# Fitting a nanobody to the strand and helix of a GHMP kinase domain protein

A site that mixes greasy side chains, charged groups and a strand's polar backbone is awkward to bind, because covering the grease can strip water from groups that then need new partners. That was the problem posed by this GHMP kinase C-terminal domain-containing protein from Xanthomonas arboricola pv. pruni. All structures here were modeled, so read every binding effect as a prediction, never a measurement.

Target: MQSMTIEQLRAANVAGGVAGVTLKGSGGAFLVQIATRSGAQAVLAKARSVEPRRFGNPASAFNVLRDIEGRQGFV

Starting nanobody: QVQLQQSGGGLVQAGGSLRLSCAASGRTSSTDQYGWFRQAPGKEREFVGGIVPGYGYTTYADSVRGRFTISRDDAKATVYLQMNSLKPEDTAVYYCATPSGKDYHIFGRGYDIWGQGTQVTVSS

Predicted structure:
Amino acid sequence: MQSMTIEQLRAANVAGGVAGVTLKGSGGAFLVQIATRSGAQAVLAKARSVEPRRFGNPASAFNVLRDIEGRQGFV
Amino acid sequence: QVQLQQSGGGLVQAGGSLRLSCAASGRTSSTDQYGWFRQAPGKEREFVGGIVPGYGYTTYADSVRGRFTISRDDAKATVYLQMNSLKPEDTAVYYCATPSGKDYHIFGRGYDIWGQGTQVTVSS
């Protein structure tokens, strides 16, 4: 699975390349999954890393994602 | 199974306001999450905004931020879309939707259950 940092996600979203963002439960934590318009899937990574960023609860993830405003074609 | 019944909509002059309602009946998913979408003629359906009431989380598309507000009346099991400062570009069929699964969808796919749609027409 590909990974991207919050900065890469923000840039990709501004460029119109993000089809969706989902908060998924995994192993007692939450991960942020990103779907690109090309059909690829990525996971939100820690800053300057490829390691997945894990959230202990949804509220922490929502706080990080408040800056990622959705402009997307939805099908 | 949850059903979504929409109301509100109609014809309004530019600069005006409308409030759309989305009443949920039946059993909702544990995420208790709702989204608003719209589709203008000849265009793809687009995300307008969403709400997760249990976390005080709302989000909005850039095109509507500052003009549209999403809220929830828990007692009536009803989600609202308050639309202010309406523009002709806001003309569309508006839909509310909710996911049936256990993942939180910030935006994009995953909304499985849809209201019937309501027309909003903004005249110049």

Numbering is sequential along each chain, with no antibody scheme. Initially, the binder's CDR3 paired with the target strand at V21 and L23, while CDR2 lay against the helix carrying F62, R66 and E69. Each step edited the parent, meaning the best design so far.

## Step 1: T59K

The thing to know about T59K is that it weakened the predicted interaction. The CDR2 threonine had hydrogen-bonded to target E69, and lysine made a salt bridge instead. However, the pose shifted, so perhaps the longer side chain fitted only at a cost elsewhere. The parent stayed.

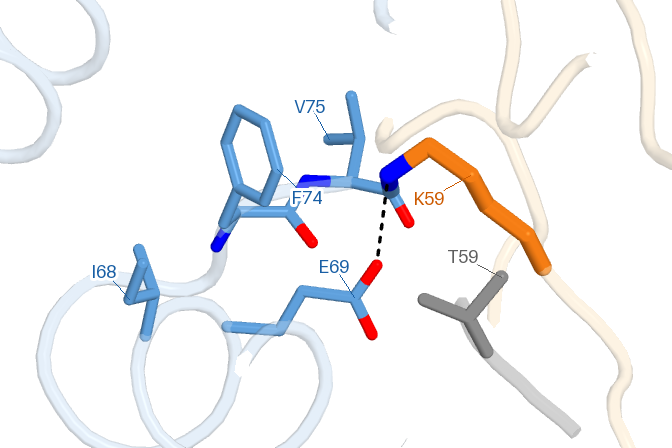
T59K near target I68, E69, F74 and V75, with the old side chain gray, the new one orange and target residues blue. In every panel, a dashed line is a polar contact in that particular model; only those that persist from model to model count as bonds in the text.

## Step 2: I106S

The I106S variant's modeled affinity was lower than the parent's. Serine kept this CDR3 position's backbone hydrogen bond to target V21 and touched F74, but lost the packing against F62 and L65, and the binder shifted. A small hydroxyl was probably poor filling between those hydrophobic groups. The edit was dropped.

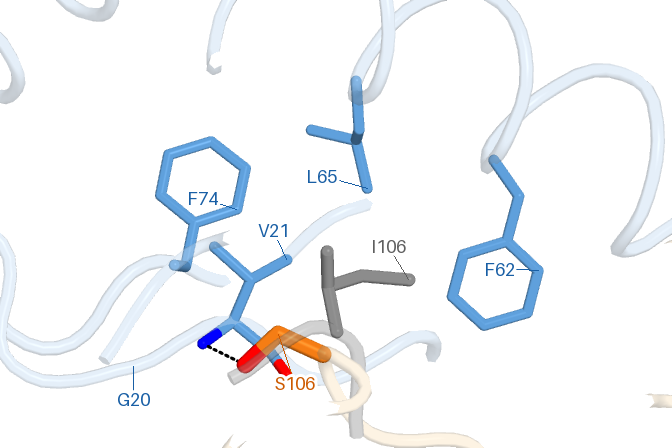
I106S with target V21, F62, L65 and F74.

## Step 3: Y57K

For Y57K, the predicted outcome was a loss of affinity. The CDR2 tyrosine had rested on target F62 and R66, whereas lysine reached only F62, and binder T59 lost its bond to E69. A positive charge may have been unwelcome near that arginine. Tyrosine stayed.

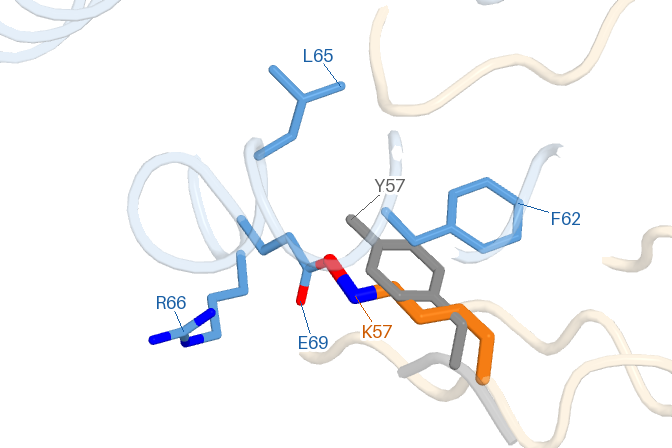
Y57K with target F62, L65, R66 and E69.

## Step 4: Y57F/D103E/G110F

Following Y57F/D103E/G110F, computed affinity fell sharply, and the variant was discarded. The edits removed a CDR2 hydroxyl, lengthened the CDR3 acid paired with target K24, and added bulk at a glycine with no stable target contact. No reliable pose emerged to show which mattered.

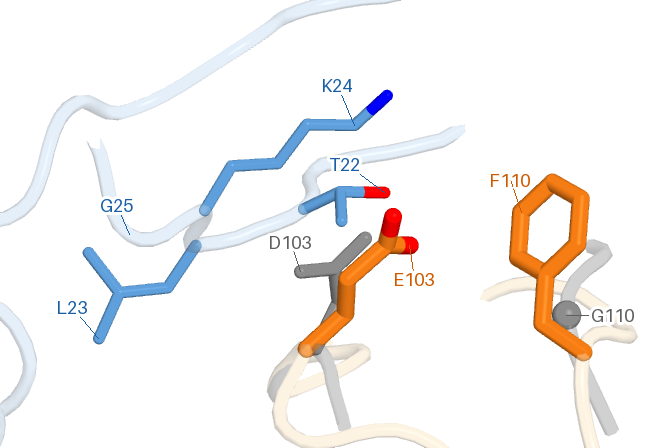
D103E and G110F, with target T22, L23, K24 and G25.

## Step 5: D103E/G108S/R109S

D103E/G108S/R109S greatly weakened the predicted interaction and was set aside. Binder G108 and R109 had only grazed the target, although glycine can matter for loop shape. The model could not place this variant reliably. Sharing D103E with step 4 made that edit a suspect, without isolating it.

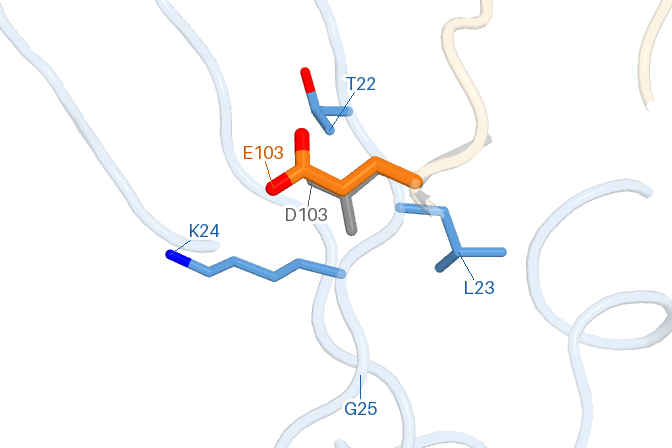
D103E with target T22, L23, K24 and G25.

## Step 6: T58F/D103L/F107L

The T58F/D103L/F107L variant's expected affinity was far below the parent's, so it too was dropped. It enlarged a marginal CDR2 contact, removed the charge facing target K24, and shrank the CDR3 ring covering target V18 through V21. With the pose uncertain, blame could not be assigned.

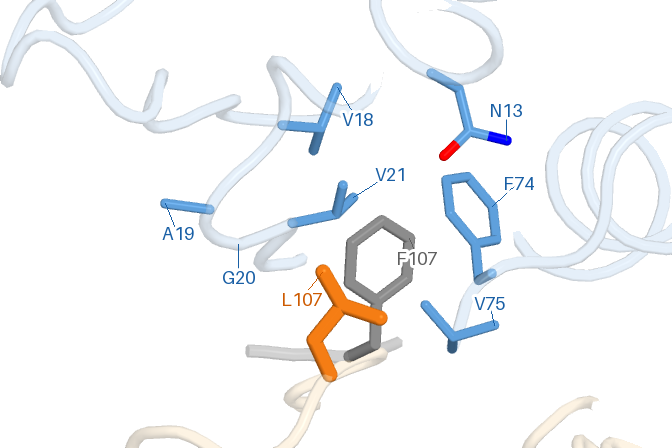
F107L with target V18, A19, G20, V21 and F74.

## Step 7: D103G

For D103G, the prediction was a large loss of affinity, with no dependable pose. This isolated the aspartate, which had packed against target T22 and K24 and formed a salt bridge with the latter. Glycine could offer neither contact and may also have loosened CDR3. Aspartate stayed.

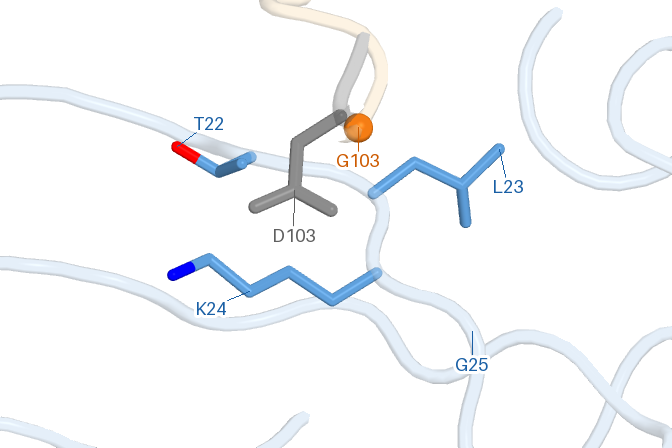
D103G with target T22, L23, K24 and G25.

## Step 8: Y104S

Following Y104S, modeled affinity dropped steeply and the pose became uncertain. This CDR3 tyrosine had bonded to target L23 through its backbone while its ring lay against L23, P58 and F62. Serine has the same backbone groups, so the missing ring was the likely problem. The parent stood.

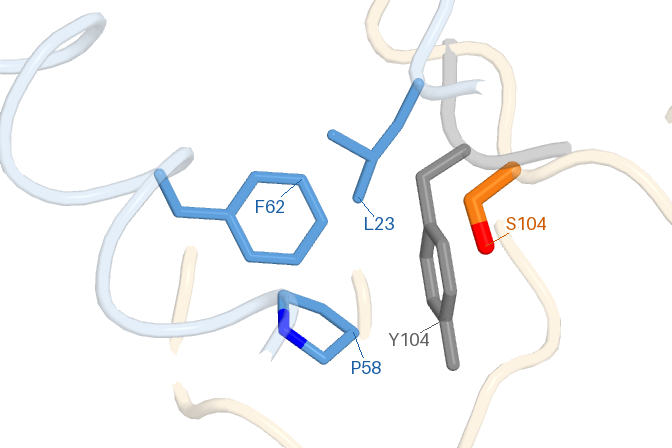
Y104S with target L23, P58 and F62.

## Step 9: F107M

The thing about F107M is that it strengthened the predicted interaction. Methionine kept the packing on target V18, A19 and G20 and added F74 and V75, while binder I106 also reached F74. Contacts with V21, including a backbone hydrogen bond, and with Q72 were lost. A flexible hydrophobic chain may have suited this uneven surface better than a rigid ring. This became the parent.

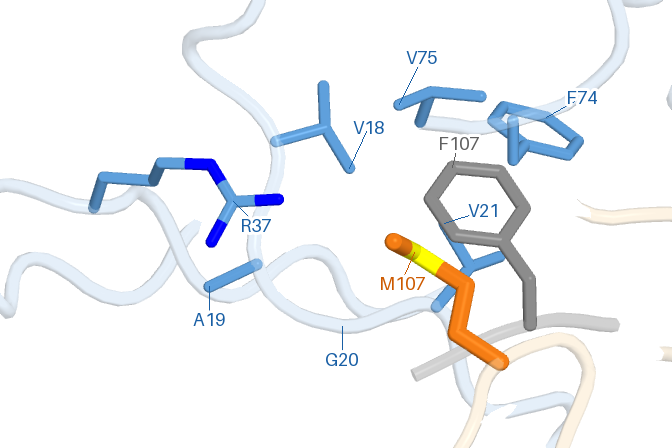
F107M with target V18, A19, G20, V21, F74 and V75.

## Step 10: Y57I/T59V/Y104F

The Y57I/T59V/Y104F variant's computed affinity was much lower than the new parent's. In that parent, binder Y57 and T59 both hydrogen-bonded to target E69, and these edits removed both donors along with the hydroxyl of binder Y104. Lacking a trustworthy pose, the cause stayed open, and the variant was dropped.

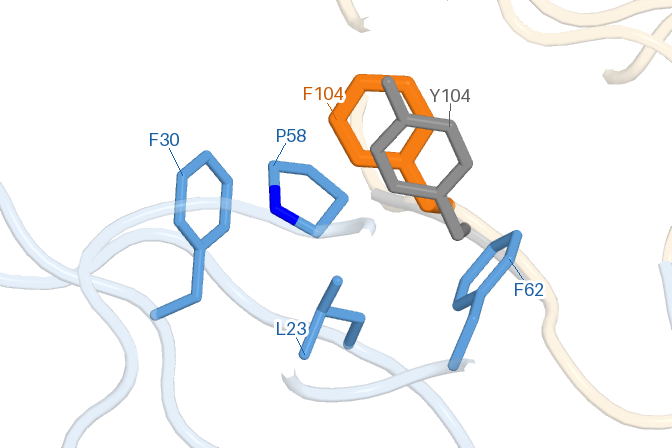
Y104F with target L23, F30, P58 and F62.

## Step 11: Y57N/T58S/D103E

For Y57N/T58S/D103E, the predicted result was a major loss of affinity, leaving the parent in place. Asparagine offered less hydrophobic surface toward target F62 and L65, serine trimmed a marginal contact, and glutamate again lengthened the acid facing K24. No convincing pose separated these effects.

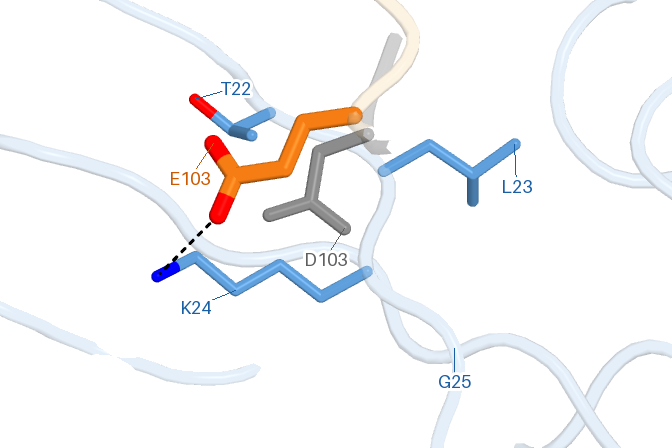
D103E with target T22, L23, K24 and G25.

## Step 12: Y57F/T58V/Y104E

Following Y57F/T58V/Y104E, expected affinity decreased greatly, and the variant was discarded. Two CDR2 hydroxyls went, and a charge replaced the ring facing target L23, F30, P58 and F62. Burying glutamate there would plausibly be costly, but the pose was unresolved and the edit was not tested alone.

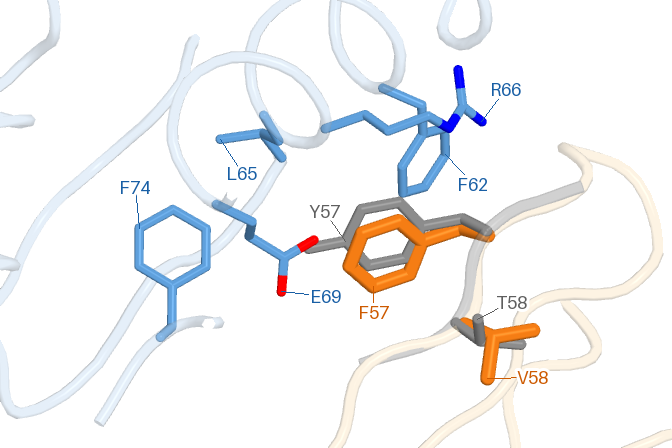
Y57F and T58V near target F62, L65, R66 and E69, with the variant laid onto the parent's pose.

## Step 13: Y57W/Y104E/I106V

Y57W/Y104E/I106V severely weakened the predicted interaction and was not kept. It repeated the glutamate while enlarging one binder side chain against target F62 and shortening another. Again there was no reliable pose, so the case against Y104E remained circumstantial.

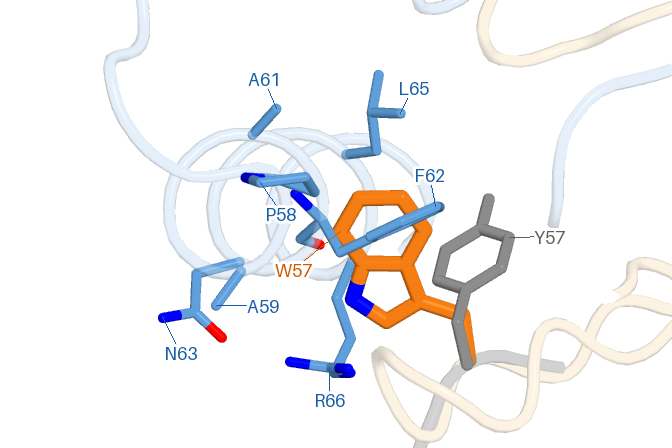
Y57W near target P58, A59, F62, L65 and R66, with the variant laid onto the parent's pose.

## Step 14: T59V/Y104F/H105I

The T59V/Y104F/H105I variant's modeled affinity was higher, and it became the parent. Valine packed against target E69 in place of the hydrogen bond. Phenylalanine kept the L23 backbone bond and most of the ring's packing, while isoleucine, like histidine, only brushed target V21 and T22. Binder M107 gained a backbone bond to V21, though a few other contacts went.

No single edit could take the credit. Two had also appeared in step 10, suggesting that Y57I hurt there, H105I helped here, or both.

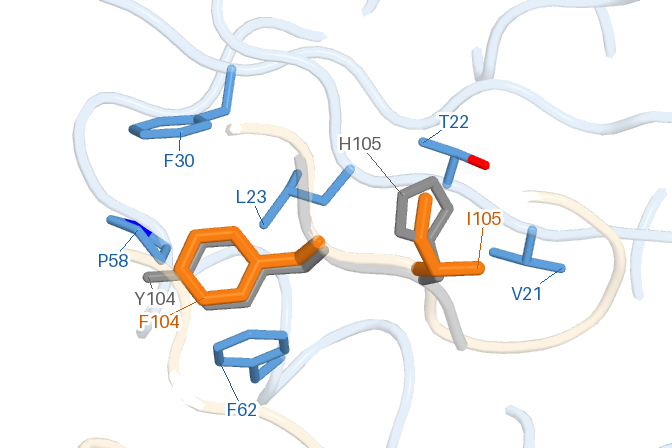
Y104F and H105I with target V21, T22, L23, F30, P58 and F62.

## Step 15: Y57V

For Y57V, the predicted outcome was a gain of affinity, and the edit was kept. Valine gave up tyrosine's contacts with target R66 and E69, retained F62 and added A59. Meanwhile, binder I106 reached target T22 and L23, and binder R109 formed a backbone bond with A19. A compact, uncharged side chain may have let CDR3 settle along the strand. The similar isoleucine had been part of step 10's loss, so this preference could depend on exact size or the surrounding edits.

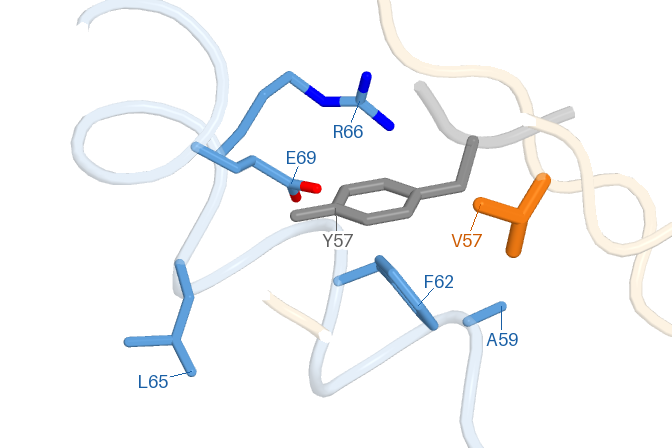
Y57V with target A59, F62, L65, R66 and E69.

## Step 16: Y55R/I106V/R109K

Following Y55R/I106V/R109K, computed affinity decreased, so the parent stayed. Arginine in CDR2 lost tyrosine's packing on target P58, valine no longer reached T22 or L23, and lysine lost the backbone bond to A19. Any of these could have contributed.

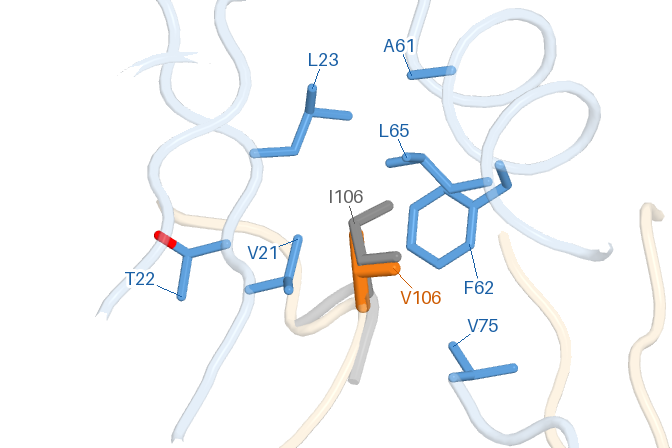
I106V with target V21, T22, L23, F62 and L65.

## What this target wants from a binder

The best design came from step 15. It carried Y57V/T59V/Y104F/H105I/F107M and was predicted to bind far better than the start, with a confidently modeled interface.

Final sequence: QVQLQQSGGGLVQAGGSLRLSCAASGRTSSTDQYGWFRQAPGKEREFVGGIVPGYGVTVYADSVRGRFTISRDDAKATVYLQMNSLKPEDTAVYYCATPSGKDFIIMGRGYDIWGQGTQVTVSS

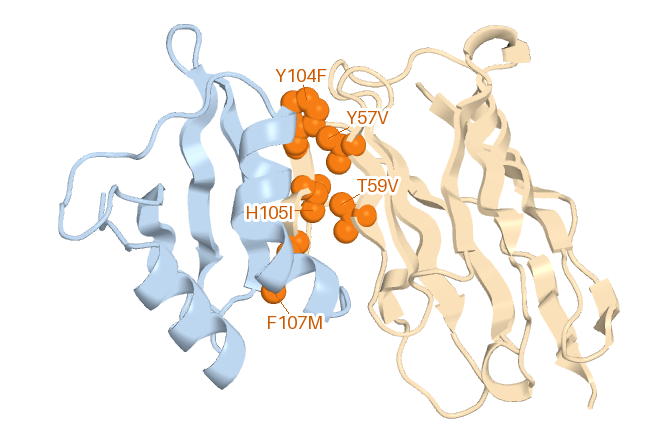
The final complex, with the target pale blue, the binder pale orange and side chains changed from the start as orange spheres.

The predictions favored a CDR3 whose backbone paired with target A19, V21 and L23 while its hydrophobic side chains spanned strand and helix. That meant an aromatic ring at binder 104 against target L23, P58 and F62, isoleucine at 106 against V21, F62 and L65, and methionine at 107 near V18 and V21. Aspartate at binder 103 looked worth keeping: every variant replacing it fared far worse, although the final model showed packing on target K24 without the salt bridge.

In CDR2, the favored combination had compact valines at 57 and 59, with Y55 retained against target P58. The predictions argued against lysine at binder 57 or 59, serine at 104 or 106, glycine at 103 and, less certainly, glutamate at 103 or 104.